# Nanobody variants against a Polyangium sensory rhodopsin transducer

A strand glutamate, neighboured by an arginine and proline-rich loops, marks this site on the sensory rhodopsin transducer from Polyangium.

Target sequence: MSKPAGCKRWSVAEGHVAKRADGAEPDGANDVLWLLNASTHEAHVEIMVYFEHRAPAGPYRLTLLPERSRRVRWQDLEGPEPLPIGTDFASVIESDVPIVVQYTRVGAGGGGAMTTIAHSERCGM

Starting nanobody: QLQLVESGGGLVQAGGSMRLSCAASRNADFNYVGWHRQAPGKQRELVAKIYDGIISYADSVKGRFTISRDNTKNTVYLQMNSLKVEDTAVYYCAANPKFSPTFYWGQGTQVTVSS

Structure prediction before any mutation:
Amino acid sequence: MSKPAGCKRWSVAEGHVAKRADGAEPDGANDVLWLLNASTHEAHVEIMVYFEHRAPAGPYRLTLLPERSRRVRWQDLEGPEPLPIGTDFASVIESDVPIVVQYTRVGAGGGGAMTTIAHSERCGM
Amino acid sequence: QLQLVESGGGLVQAGGSMRLSCAASRNADFNYVGWHRQAPGKQRELVAKIYDGIISYADSVKGRFTISRDNTKNTVYLQMNSLKVEDTAVYYCAANPKFSPTFYWGQGTQVTVSS
Repeated sequence: MSKPAGCKRWSVAEGHVAKRADGAEPDGANDVLWLLNASTHEAHVEIMVYFEHRAPAGPYRLTLLPERSRRVRWQDLEGPEPLPIGTDFASVIESDVPIVVQYTRVGAGGGGAMTTIAHSERCGM
Repeated sequence: QLQLVESGGGLVQAGGSMRLSCAASRNADFNYVGWHRQAPGKQRELVAKIYDGIISYADSVKGRFTISRDNTKNTVYLQMNSLKVEDTAVYYCAANPKFSPTFYWGQGTQVTVSS
């Protein structure tokens, strides 16, 4: 089990999709995922998004190249349905190889940033 | 090459019922199966899905529509009851194996609900 960094399942209990890609109204937070694939294989990632009062959305999918990181905005994800904009949510992130997930929110209007490592499960050996 | 083929659409009167089927051209271990619809002049919307065994419905169809699957036939069904004129749309089947890079879509089947 030498050297696979990361885990195969991650969750973040907080999330939001900013409603303005053009930045005209800086009233919303800007949330991003930072993903690391330190393995020698492509990582295929699925993301489910959970809400307080509606059924989950997804799966949203993306690929991480071997030995690469990737910054991902929620609005850049593709899936079988649009991700609701302007709504708070939580997420579960799964990968077929171990990855590392960090979540960052940059406050509107140049406010501070908050970042956290996501909660991890199925950490690879 | 995996293909999805919808069938069962047609004309039905309001209050009626209809069952759609979606057959896969070969066996695949689908993690996601779903039905979507697109009415004239509107964007395609989710109707019902099964993901990791969890069934979800759009609010507009909850209690009237039922999604199901038969893995021995590689087929997904949508039972539509108490149909309304607003249910008129082209209905599309979607499916994917887990971690597949893209979703597979059928060509669609027309459902027309007349008053």

All structures and binding outcomes here are computer predictions, not measurements. Numbering is sequential along each chain and follows no antibody scheme. Each round alters the baseline, the best design so far, and is compared with it.

## Round 1: Y51V

In CDR2, the binder's Y51 hydrogen-bonds to target E46 and lies against M48 and P59. What does valine do here?

Prediction: Computed binding is about unchanged, and the baseline stays. V51 keeps only the M48 contact, but binder N96 now bonds to E46 and binder I54 meets target P56, perhaps compensating.

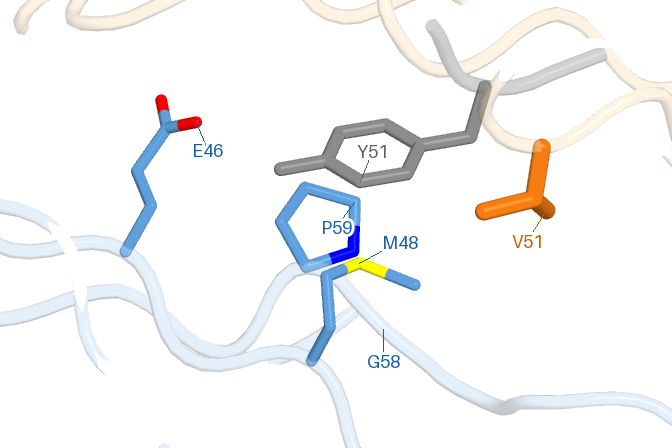
Y51V, with the old side chain gray, the new one orange, and target E46, M48, G58 and P59 blue. These views use one predicted model apiece and draw its polar contacts as dashes; the description keeps to bonds found in a majority of the models.

## Round 2: Y51F

What if Y51 keeps its ring but loses the hydroxyl that bonds to target E46?

Prediction: Computed binding falls sharply, with no reliable pose. An unpartnered E46 beside a bulky ring may be costly, though valine showed that the hydroxyl is not always needed.

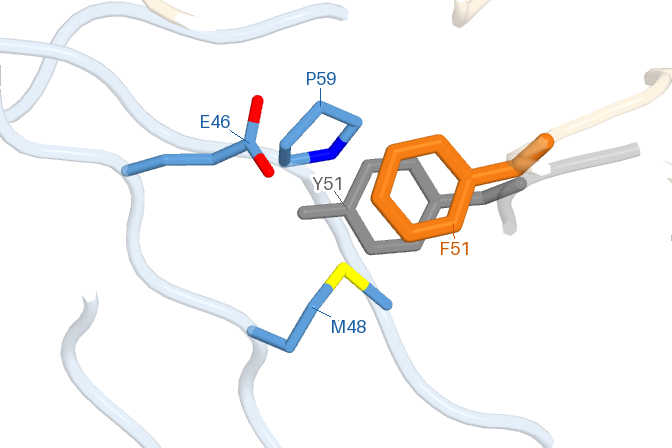
Y51F with target E46, M48 and P59.

## Round 3: S56Y

CDR2's S56 only grazes target A55 and P56. How does tyrosine compare?

Prediction: Computed binding goes up, and S56Y enters the baseline. Y56 rests against P56, a ring-on-proline contact that probably buries more surface. Binder P97 also gains a backbone hydrogen bond to target R61.

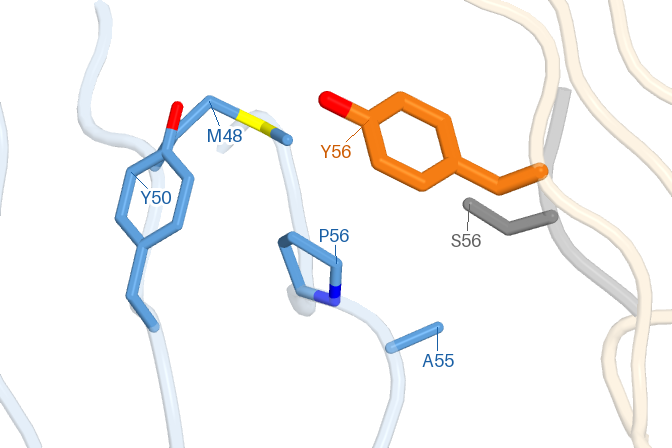
S56Y with target M48, Y50, A55 and P56.

## Round 4: N96R

CDR3's N96 makes faint contact with target R61. What follows from arginine?

Prediction: The change is predicted to destabilize the complex severely, and no credible pose emerges. A long, positive side chain may crowd and repel R61.

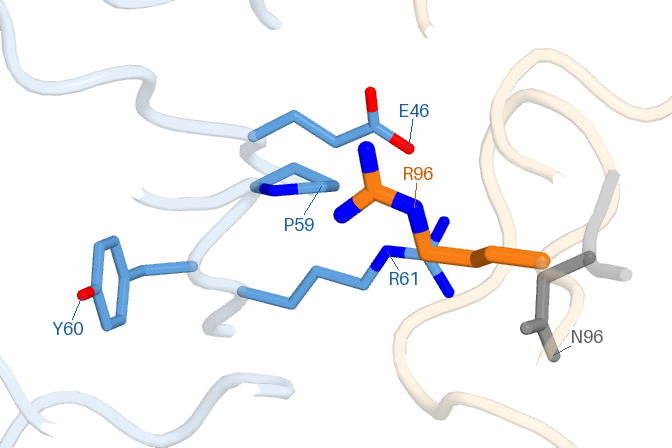
N96R laid onto the earlier design's pose, with target E46, P59, Y60 and R61.

## Round 5: P97F

CDR3's P97 hydrogen-bonds to target R61 through its backbone. Does phenylalanine make a difference?

Prediction: Modelled binding is stronger, so P97F is carried forward. The backbone bond persists, while binder N96 gains a bond to R61 and binder N31 loses one to target E46. The ring adds no contact, so removing proline's constraint may be what helps.

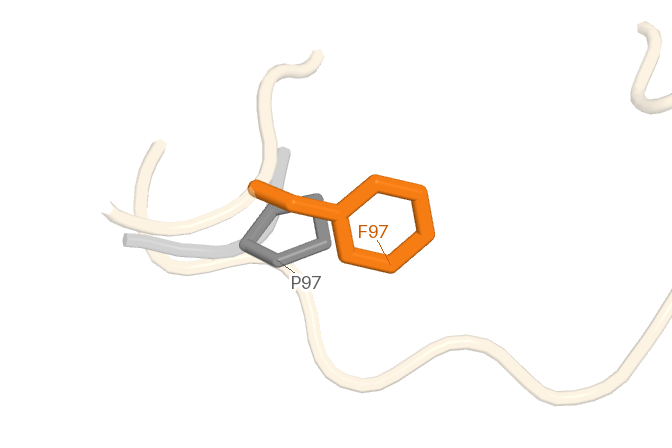
P97F, with no target residue close enough to draw.

## Round 6: K49W

CDR2's K49 forms a salt bridge with target E81 and hydrogen-bonds to the backbone of P56 and G58. How does tryptophan fare?

Prediction: Computed binding drops steeply. W49 leans on target A55 and binder L46 meets target P80, apparently poor substitutes for lysine's polar network.

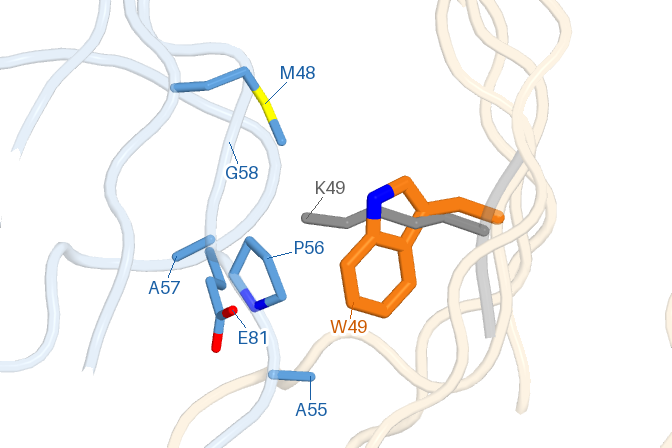
K49W with target A55, P56, G58 and E81.

## Round 7: Y56T

Binder Y56 now covers target A55 and P56. What happens with threonine?

Prediction: Modelled binding is much weaker. T56 scarcely reaches either residue, and binder K49 loses its bridge to target E81. Like serine, threonine seems too short.

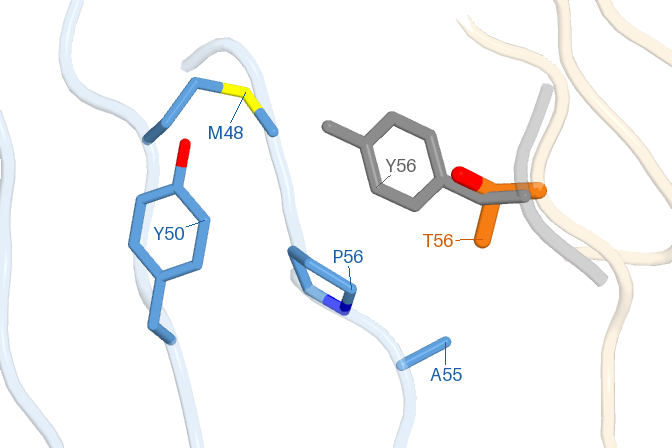
Y56T with target M48, Y50, A55 and P56.

## Round 8: Y51D

Binder Y51 bonds to target E46 and sits against it, M48 and P59. How does aspartate behave here?

Prediction: Computed binding is greatly reduced, leaving no dependable pose. Aspartate probably repels E46 and lacks the nonpolar surface that tyrosine and valine offer M48.

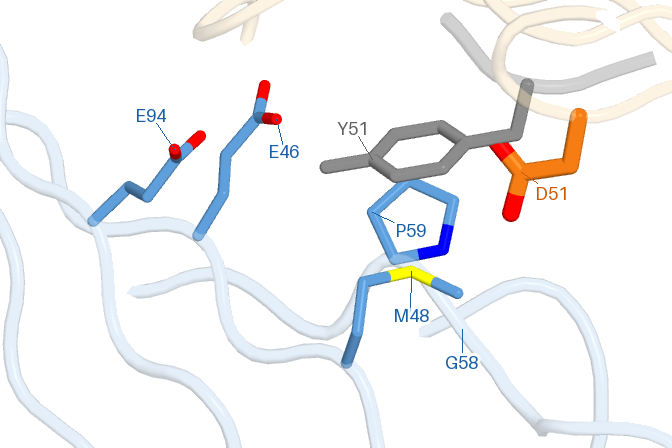
Y51D with target E46, M48, P59 and E94.

## Round 9: F97Q

Binder F97 engages target R61 only through its backbone. What does glutamine bring?

Prediction: Computed binding holds roughly steady, and the baseline keeps F97. Q97 makes the same bond, supporting the idea that the earlier gain came from replacing proline.

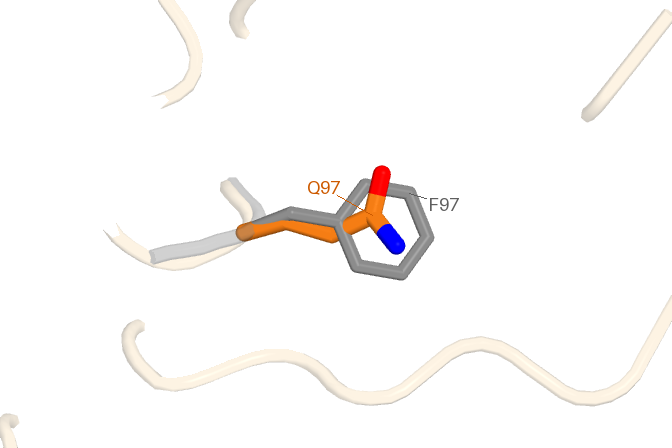
F97Q, with no target residue near enough to show.

## Round 10: Y32W

CDR1's Y32 nestles against target P59 and P80. What is the effect of a larger aromatic?

Prediction: Modelled binding is far weaker. W32 still touches both prolines, but the binder's framework H36 loses P80, suggesting that the extra bulk disturbs neighbouring packing.

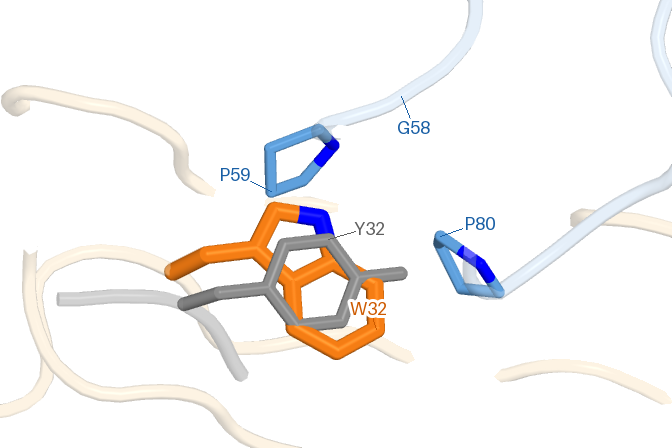
Y32W with target G58, P59 and P80.

## Round 11: Y32R

What if arginine takes Y32's place against target P59 and P80?

Prediction: Computed binding goes down sharply. R32 trades the prolines for a salt bridge with target E46. Binder H36, K49 and Y51 lose their P80 contact, E81 bridge and E46 hydrogen bond, respectively, which likely outweighs the new pairing.

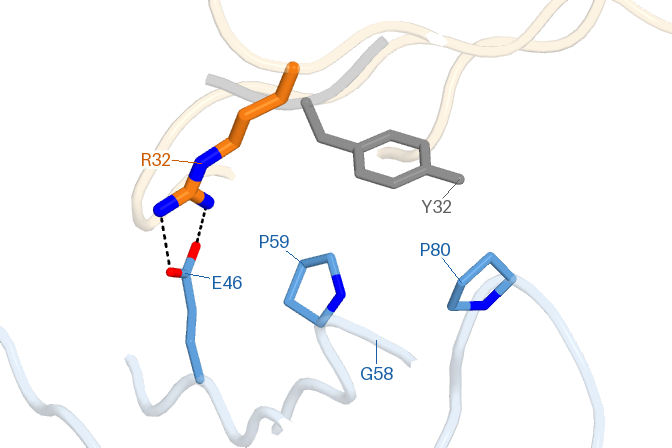
Y32R with target E46, G58, P59 and P80.

## Round 12: N96Q

Binder N96 currently hydrogen-bonds to target R61. How does a longer amide compare?

Prediction: Modelled binding is reduced. Q96 keeps the bond and presses against R61, but binder F103 loses contact with target P59. The added length may crowd CDR3.

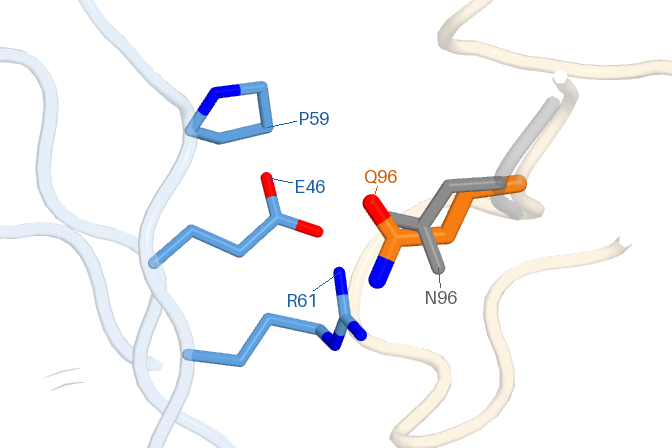
N96Q with target E46, P59 and R61.

## Round 13: K49E

Binder K49 pairs with target E81 and the backbone of P56 and G58. What does reversing its charge do?

Prediction: The change is predicted to destabilize the complex greatly, and the pose is uncertain. Glutamate cannot donate those hydrogen bonds and presumably repels E81.

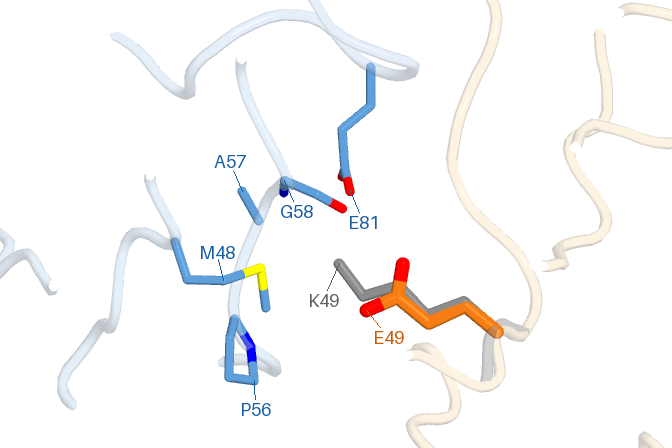
K49E laid onto the earlier design's pose, with target P56, G58 and E81.

## Round 14: F99R

CDR3's F99 lies among target H44, E46, E94, S95 and D96, its backbone bonded to E46. How does arginine fare in this acidic patch?

Prediction: Computed binding is much weaker. R99 touches H44 and pairs with D96, but binder K98 loses its salt bridges to E46 and E94, as does binder K49 to target E81. Broad aromatic packing seems worth more than the added charge.

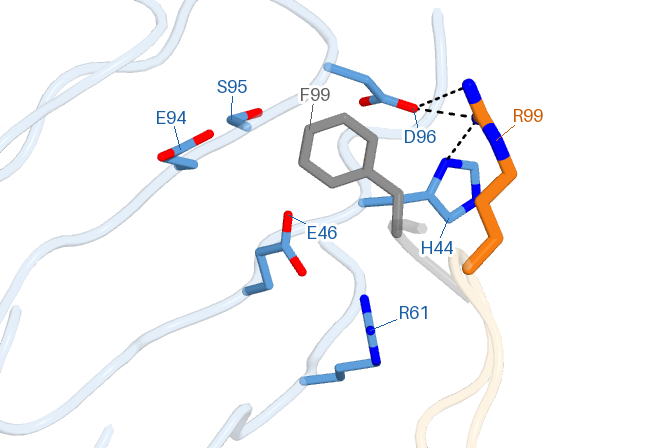
F99R with target H44, E46, E94, S95 and D96.

## Round 15: F103H

CDR3's F103 contacts target P59, R61 and P80. What happens with histidine?

Prediction: Computed binding goes down. H103 only skims target R61, G79 and P80, so the smaller, more polar ring probably covers this surface less well.

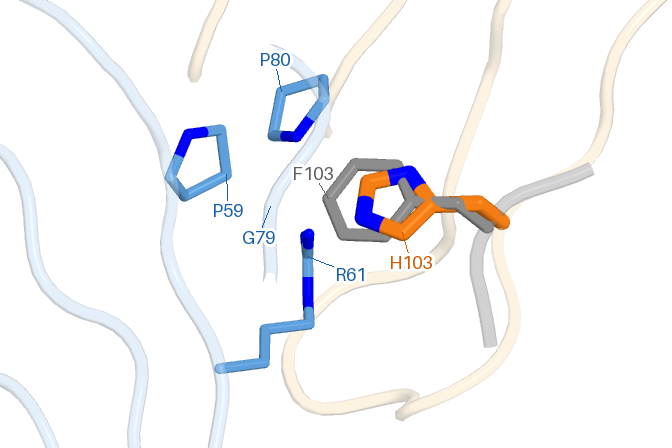
F103H with target P59, R61, G79 and P80.

## Round 16: N96G

What if binder N96, hydrogen-bonded to target R61, loses its side chain altogether?

Prediction: Modelled binding is improved, and N96G joins the baseline. G96 hardly contacts R61, but binder N31 now bonds to both target E46 and R61. Since arginine and glutamine both fared worse than asparagine, glycine may help by making room.

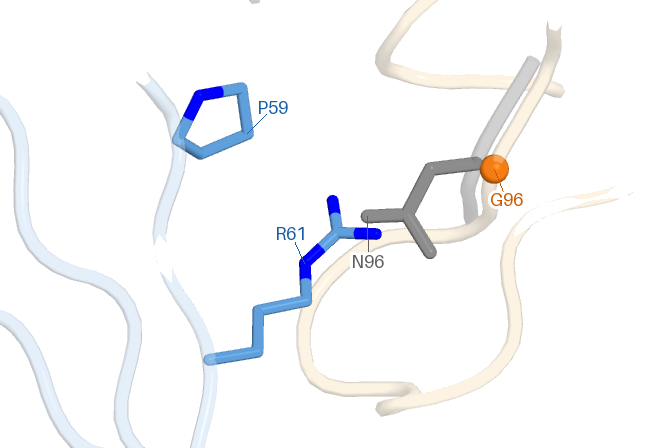
N96G with target P59 and R61.

## S56Y/N96G/P97F

The best design overall carries S56Y/N96G/P97F. Its predicted binding is far stronger than the starting nanobody's, and its interface is modelled with confidence.

Final sequence: QLQLVESGGGLVQAGGSMRLSCAASRNADFNYVGWHRQAPGKQRELVAKIYDGIIYYADSVKGRFTISRDNTKNTVYLQMNSLKVEDTAVYYCAAGFKFSPTFYWGQGTQVTVSS

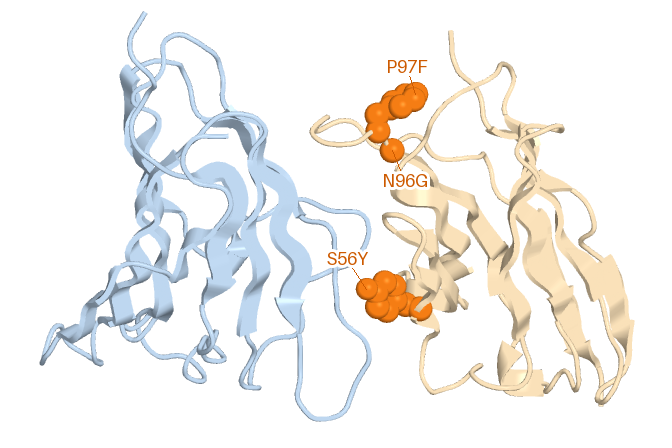
The final complex, with the target pale blue, the binder pale orange and the side chains that differ from the start as orange spheres.

## What this target wants from a binder

The predictions favor aromatic rings against the target's prolines: binder Y56 on P56, and binder Y32 and F103 on P59 and P80. They also favor binder F99 across the patch around target H44 and E94, and lysine at binder position 49 to join target E81 and the nearby loop backbone. In the final model, binder K98 adds salt bridges to target E46 and E94.

Elsewhere on the binder, glycine does best of the residues tried at 96, phenylalanine and glutamine serve about equally at 97, and position 51 accepts tyrosine or valine but not phenylalanine or aspartate.

The predictions disfavor bulk at 96, short side chains at 56, tryptophan at 32, histidine at 103, and tryptophan or glutamate at 49. They also argue against swapping the rings at 32 or 99 for arginine, even though a new salt bridge forms.